Side-chain substitutions in a minibinder against a bacterial DNA-packaging protein

The target, a bacterial DNA-packaging protein: MLVTLDEAKLYLKVDCDTDDSLITSCINSAEELCEDILRFPLIEFVEVPETVKQAALYAIGNLYEQRETVDMHSMIDLMKRLLFAYRKEGW

The starting design, a minibinder of 69 residues: SRPPVRRIRRRIIDGDPDLTVAELEGALALAERGARIALREHGPLSFEYLRNLAAINGIRSFLAYIAAQ

A model of the two together, with the target as the first chain:
């Protein structure tokens, strides 16, 4: 929804369809993580800020390349810094 | 009962000072069980499996971070 499969593939420099299912799963997981950091659903953005899209792409790249070996603490720490300005309290 | 795994992830993100190792270990066990179920029911490329792996890695990373402090 926020990041298209084609955008993710461009970011990952993937030019075949072999991993489409895995990349889609990474997109969904990265967007769920963005929502947990922001504390609201991404569908509430009228237009998604580029910084939010870049945070999602960063997470997609780590999840795609590393999966079970990803350093989630470091990844989330950087994502928190990118997303801080857009975070909502409550609701 | 044990809190949902996603709620624990949000508490890690928020730096909740009341979050305990016991709560983290409980959430880890739930995520590991969830990964096993998701693998069986949806396969290794599924969103359901990947979200449980991310939860496992997130909790393990944070436990390692705590241990290093």
């Amino acid at each position: 929804m926020l990041v298209t499969l084609d955008e993710a593939k461009l970011y990952l420099k993937v030019d075949c369809d072999t991993d489409d299912s895995l990349i889609t799963s990474c997109i969904n997981s990265a967007e769920e993580l963005c929502e947990d950091i922001l504390r609201f659903p991404l569908i509430e953005f009228v237009e998604v800020p580029e910084t939010v899209k870049q945070a999602a792409l960063y997470a997609i790249g780590n999840l795609y390349e590393q999966r079970e070996t990803v350093d989630m603490h470091s990844m989330i720490d950087l994502m928190k810094r990118l997303l801080f300005a857009y975070r909502k309290e409550g609701w | 009962s044990r809190p949902p795994v996603r709620r624990i992830r949000r508490r890690i993100i928020d730096g909740d000072p009341d979050l305990t190792v016991a709560e983290l270990e409980g959430a880890l066990a739930l995520a590991e069980r969830g990964a096993r179920i998701a693998l069986r029911e949806h396969g290794p490329l599924s969103f359901e499996y990947l979200r449980n792996l991310a939860a496992i890695n997130g909790i393990r990373s944070f436990l390692a971070y705590i241990a290093a402090q």

The site is largely helical. One stretch of the target runs from Ser21 through Ser25 and Ser29 to an acidic patch of Glu32, Glu35 and Asp36. Another comprises the loop from Arg67 to Asp71 and a helix bearing Met72, His73, Ile76 and Lys80. The binder meets the site with its first and third helices and the loop preceding the third. All structures and outcomes here are computed predictions, and no binding has been measured. Each round compares a substitution in the binder with the parent sequence, meaning the best design so far.

Round 1. R10N reduces predicted binding. Arg10, on the binder's first helix, lies against target Asp36 and forms a salt bridge with it. With asparagine there, the binder cannot be placed with confidence. The shorter, neutral side chain probably cannot replace that charge pairing, and Arg10 stays.

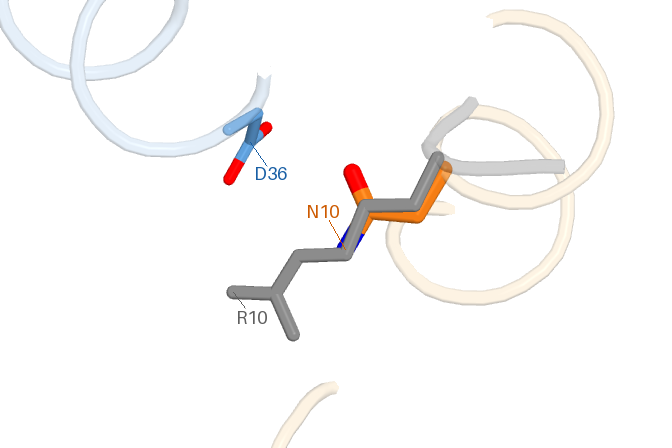
R10N beside target Asp36, with the old side chain in gray, the new one in orange and the target in blue. These views use one predicted model apiece and draw its polar contacts as dashes; the description keeps to bonds found in a majority of the models.

Round 2. R9W gives a far poorer predicted binder. Arg9, also on the first helix, pairs with target Glu32 and Asp36 and rests against Leu33. The variant has no reliable pose to inspect, although the large, rigid indole may be hard to accommodate here. The substitution is dropped.

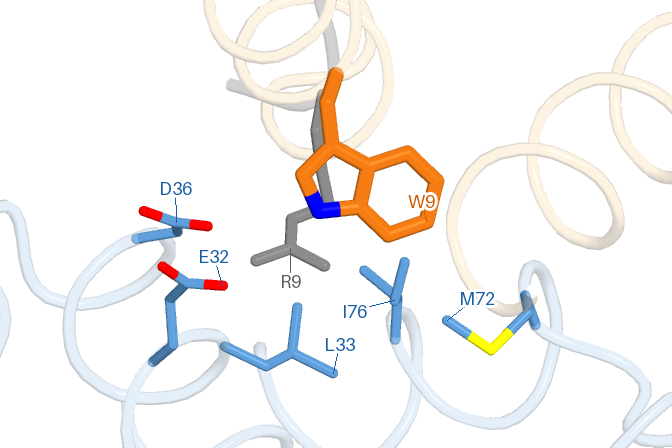
R9W with target Glu32, Leu33, Asp36, Met72 and Ile76.

Round 3. With F62E, predicted binding is essentially unchanged. Phe62, on the binder's third helix, only grazes target His73, whereas glutamate forms a hydrogen bond to it. A bond at the margin of an interface may gain little over the bonds both partners could make with water. The parent sequence keeps Phe62.

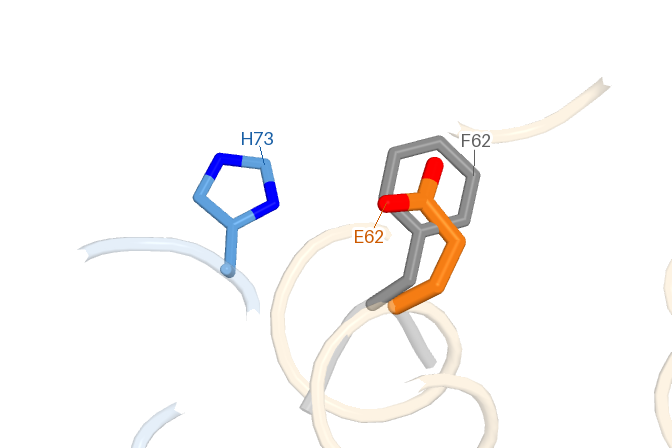
F62E next to target His73.

Round 4. S61Q is expected to enhance affinity greatly. Ser61, on the third helix, scarcely reaches the target segment from Val70 to His73. Glutamine lies against Asp71 and hydrogen bonds both to that residue and to the backbone of Met72 and His73. Its extra length seems to bring a polar group within range of these partners. This variant becomes the parent sequence.

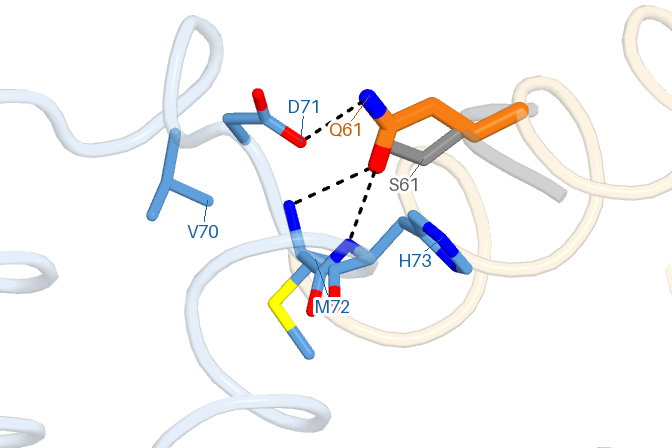
S61Q with target Val70, Asp71, Met72 and His73.

Round 5. With I13D, the modelled interface deteriorates sharply. Binder Ile13 nestles among target Asp36, Ile37, Ile76 and Lys80, and makes a backbone hydrogen bond to Lys80. No dependable pose emerges for the variant. Aspartate would plausibly remove nonpolar packing while putting a negative charge beside Asp36, and Ile13 is retained.

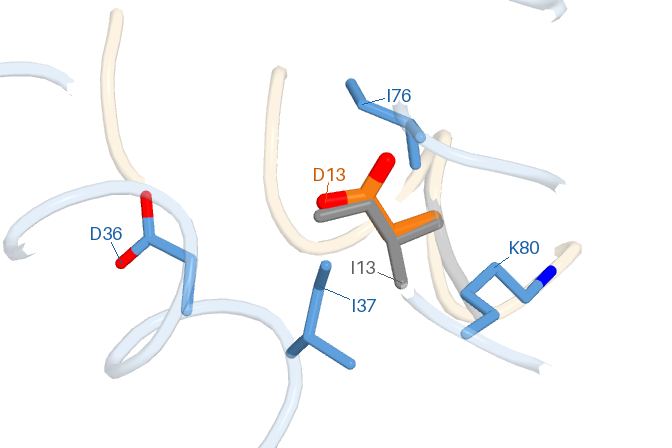
I13D laid onto the parent's pose, with target Asp36, Ile37, Ile76 and Lys80.

Round 6. L50F is far inferior by the score. Leu50, on the third helix, fits against target Ser25 and Cys26, and the phenylalanine variant has no trustworthy placement. Both side chains are hydrophobic, so the likely difficulty is the size and shape of the ring. Leucine remains.

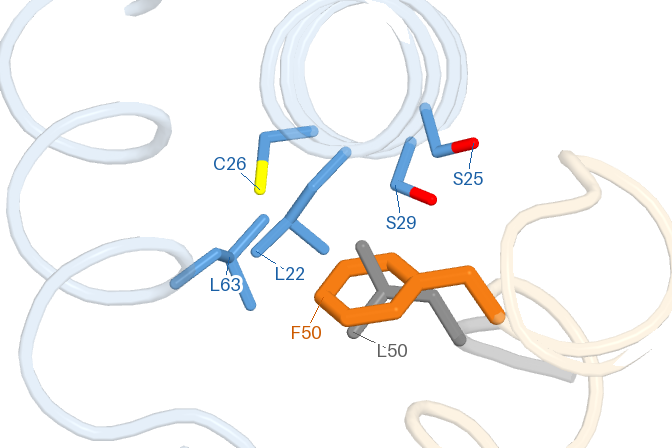
L50F among target Leu22, Ser25, Cys26, Ser29 and Leu63.

Round 7. Q61H strongly reduces predicted binding. Binder Gln61 hydrogen bonds to target Asp71 and the backbone of Met72 and His73, but with histidine the arrangement of the complex becomes uncertain. Histidine can also donate and accept hydrogen bonds, yet its ring may not present them where the flexible glutamine does. Gln61 is kept.

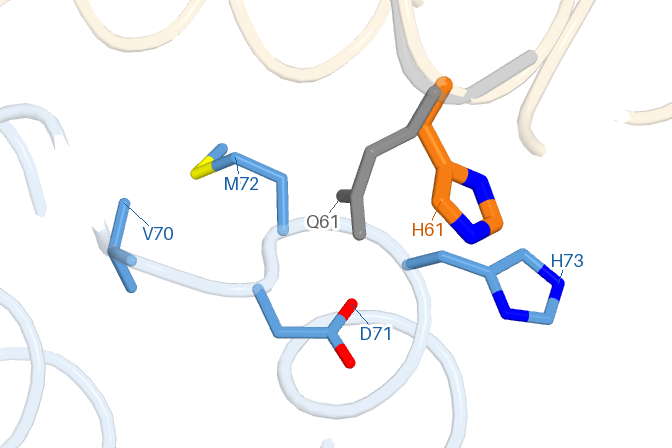
Q61H beside the target segment from Val70 to His73.

Round 8. G58Y improves the modelled interface. Gly58, on the third helix, has only glancing contact with target Met72, while tyrosine presses against Met72, His73 and Ile76. The ring appears to fill vacant space over a largely nonpolar surface, outweighing the loss of packing between binder Ile13 and target Asp36. Tyr58 joins Gln61 in the parent sequence.

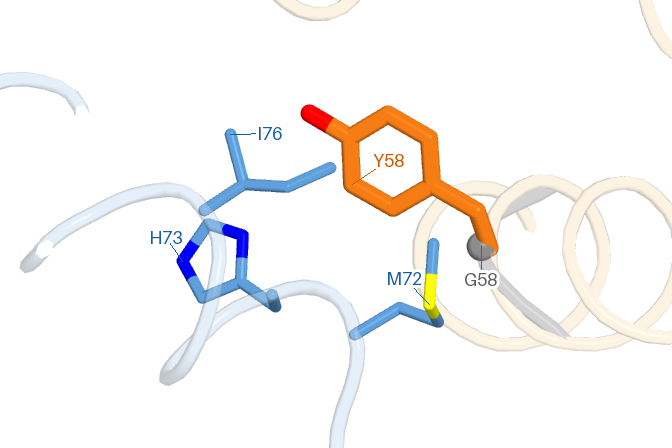
G58Y with target Met72, His73 and Ile76.

Round 9. L53V leaves predicted binding about the same. Either side chain rests on target Glu68, suggesting that the smaller one suffices for this contact. The backbone hydrogen bond from binder Pro44 to target Arg67 disappears without evident cost. With no clear gain, Leu53 stays.

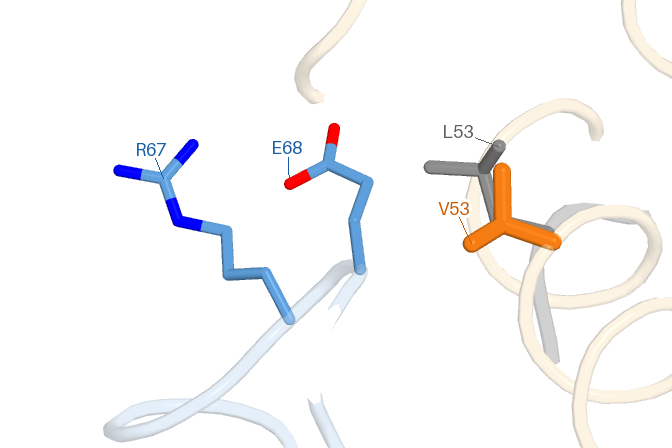
L53V near target Arg67 and Glu68.

Round 10. R10W is expected to reduce affinity severely. Tryptophan lies against target Asp36 and Arg39 but cannot form arginine's salt bridge to Asp36. Binder Arg6 also loses its hold on target Glu32 and Glu35. New packing by binder Arg9, Ile13 and Leu50 apparently does not make up for the lost charge pairs, and the variant is set aside.

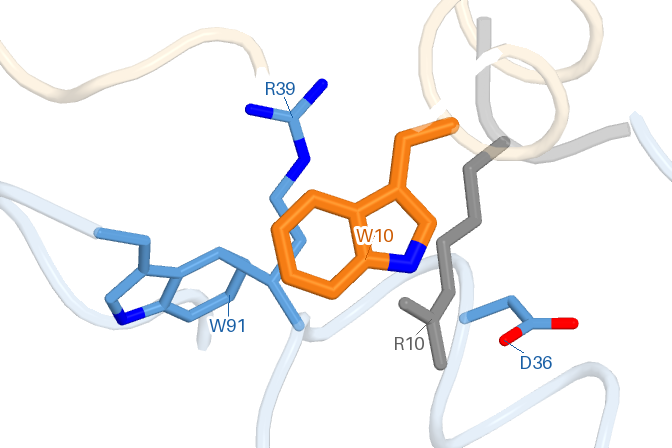
R10W with target Asp36, Arg39 and Trp91.

Round 11. R10K yields a much poorer predicted binder. Lysine preserves the positive charge but hardly contacts target Asp36, so the packing and salt bridge are gone. Taken with the asparagine and tryptophan results, this suggests that the position needs arginine's reach and its flat guanidinium group, which pairs well with a carboxylate. Arg10 is again retained.

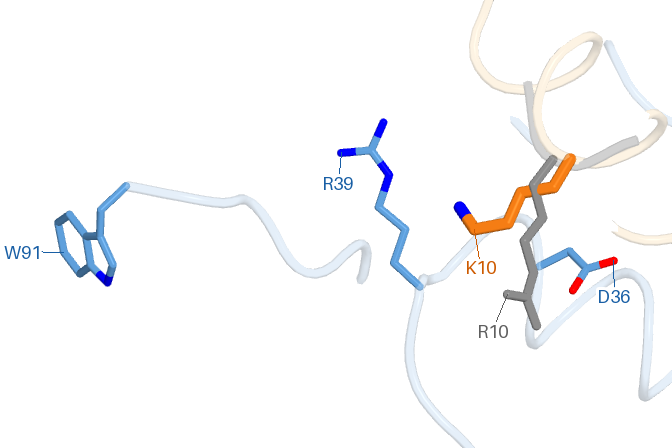
R10K with target Asp36, Arg39 and Trp91.

Round 12. With Q61E, predicted binding is greatly reduced. Glutamine's hydrogen bonds around target Asp71 give way to a complex that cannot be modelled confidently. Glutamate has a similar shape, but it lacks the amide's donor group and brings a negative charge toward Asp71, which this particular parent may be unable to tolerate. The substitution is not kept.

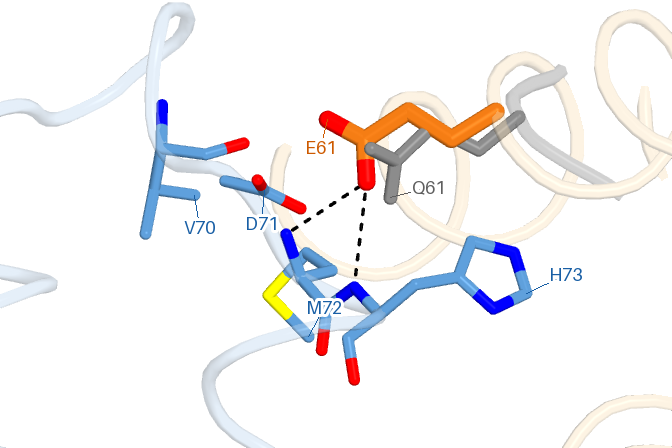
Q61E with target Val70, Asp71, Met72 and His73.

Round 13. F47N makes the modelled interface deteriorate badly. Phe47, on the third helix, covers target Ser25, Asn28 and Ser29 and makes a backbone hydrogen bond to Ser25. Asparagine keeps only the packing against Ser25. Binder Arg6 and Arg9 also lose their salt bridges to target Glu32, and binder Pro44 its bond to target Arg67, so the ring may help seat the wider interface. Phe47 stays.

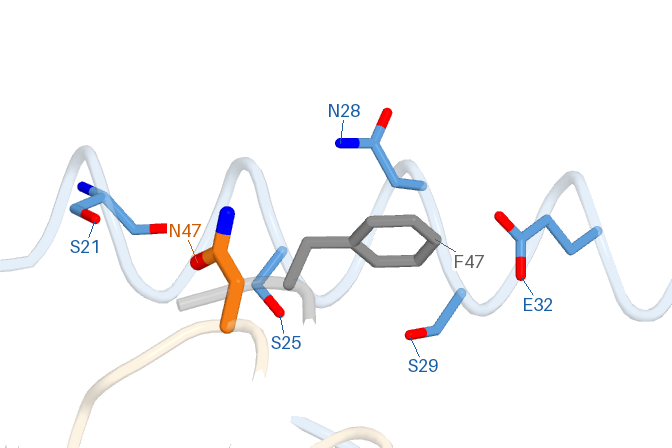
F47N with target Ser21, Ser25, Asn28, Ser29 and Glu32.

Round 14. R9I is far superior by the score. Isoleucine gives up arginine's salt bridges to target Glu32 and Asp36 and its contact with Leu33, and merely brushes Asp36. Binder Ile13 regains its packing against that aspartate, but the contacts do not readily explain so large a gain. A compact side chain may let the helix settle better than arginine or tryptophan does. Ile9 is carried forward.

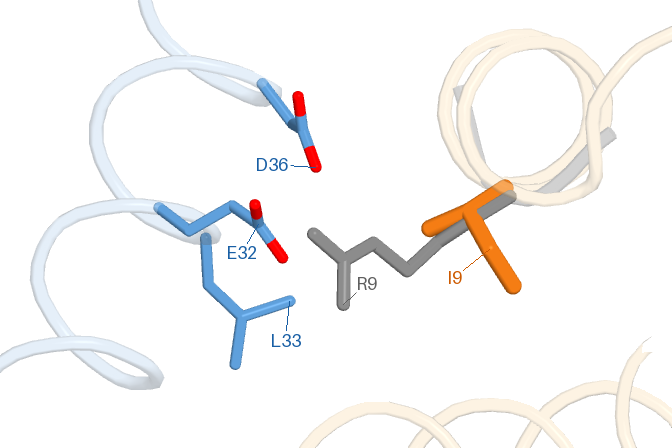
R9I beside target Glu32, Leu33 and Asp36.

Round 15. F62E, now tried with Ile9, Tyr58 and Gln61 in place, again leaves predicted binding about unchanged. Neither phenylalanine nor glutamate makes a persistent contact with the target, consistent with a position that contributes little to the interface. The parent sequence stands.

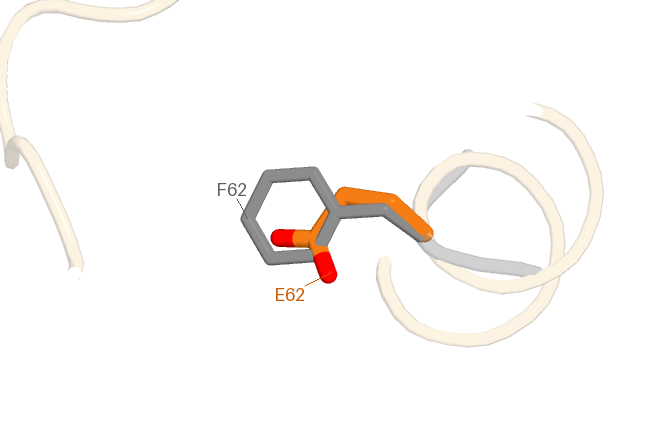
F62E, with no target residue near enough to be drawn.

Round 16. F47H is expected to reduce affinity. Histidine preserves phenylalanine's contacts with target Ser25, Asn28 and Ser29, and adds packing and a hydrogen bond with Glu32. Meanwhile, binder Arg6 exchanges its salt bridge to Glu32 for a hydrogen bond to that residue's backbone. This exchange, or the greater polarity of the ring, may account for the loss. Phe47 is retained.

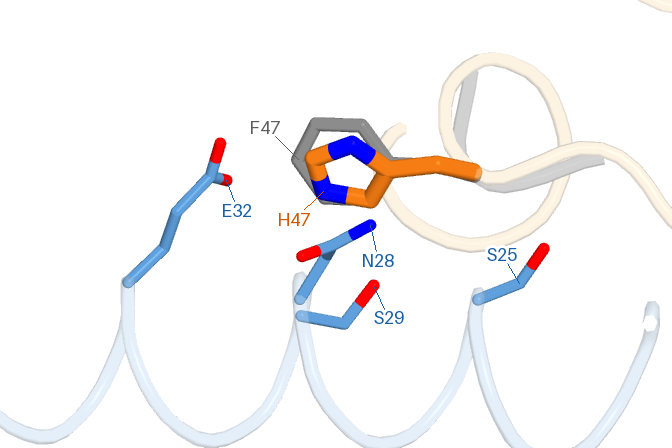
F47H with target Ser25, Asn28, Ser29 and Glu32.

Round 17. R6E produces a far poorer predicted binder. Arg6, on the first helix, forms salt bridges with target Glu32, Glu35 and Asp36, and the variant cannot be positioned reliably. Repulsion between the new glutamate and this acidic patch is the likely cause. Arg6 remains.

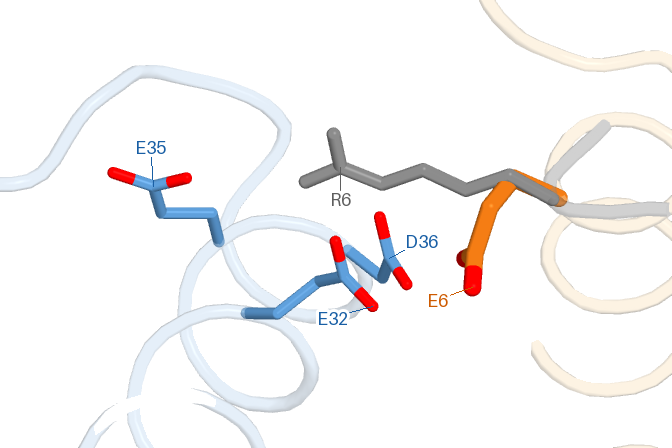
R6E laid onto the parent's pose, with target Glu32, Glu35 and Asp36.

Round 18. Q61E, repeated on the current parent sequence, leaves predicted binding roughly unchanged. Glutamate keeps the hydrogen bonds to the backbone of target Met72 and His73 and lies against Asp71 and Met72, although a close approach of like charges replaces the bond to Asp71. Binder Asn57 loses its packing against target Val70 and Met72. Only R9I separates this variant from that of round 12, so a better seated first helix may make the charge tolerable. Gln61 stays.

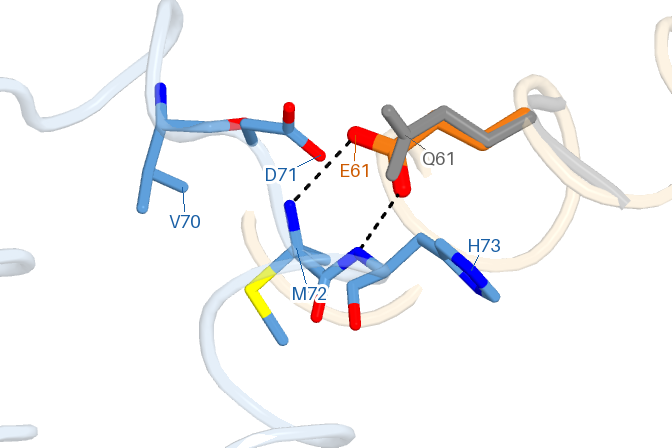
Q61E beside the target segment from Val70 to His73.

The best design overall is R9I/G58Y/S61Q, reached in round 14. It is a far better predicted binder than the starting design, and its interface is modelled with confidence.

Its sequence: SRPPVRRIIRRIIDGDPDLTVAELEGALALAERGARIALREHGPLSFEYLRNLAAINYIRQFLAYIAAQ

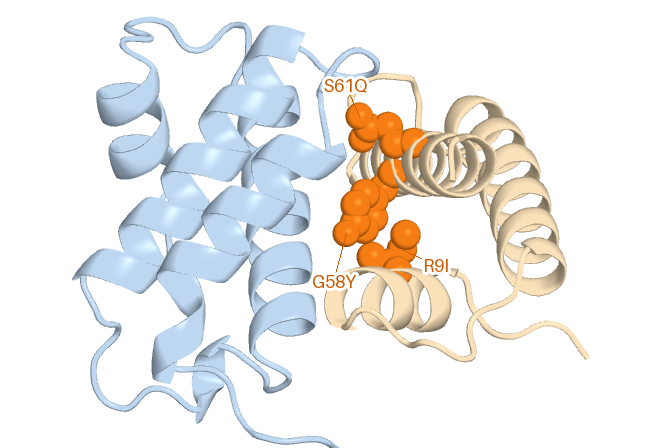
The whole final complex, with the target in pale blue, the binder in pale orange and the side chains of R9I/G58Y/S61Q as orange spheres.

On the binder's first helix, the predictions favor arginine at positions 6 and 10, facing the target's acidic patch. Charge reversal at 6 is heavily penalized, and even lysine cannot stand in at 10. Positive charge is not wanted everywhere near that patch, however, since position 9 does much better with isoleucine than with arginine or bulky tryptophan. Position 13 favors isoleucine over an acid against target Ile37 and Lys80. Binder Asp14 pairs with target Arg39 and Arg87, although no substitution tests its importance.

On the third helix, the predictions favor a nonpolar ring at 47 over target Ser25, Asn28 and Ser29, leucine rather than phenylalanine at 50, and tyrosine at 58 against target Met72, His73 and Ile76. Position 61 is served most dependably by glutamine, which reaches target Asp71 and the neighboring backbone. Serine and histidine fare much worse there, and glutamate is tolerated only in the design carrying Ile9. Binder Pro44 and Leu45 in the loop, and Arg51, Ala54 and Asn57 in the helix, supply further contacts that remain untested, while the substitutions tried at 53 and 62 matter little. Overall, the predictions favor well-placed arginines, closely fitted nonpolar side chains and hydrogen bonds to the target's backbone, and they disfavor acids facing the acidic patch, large rings at 9, 10 or 50, and polar replacements for Phe47.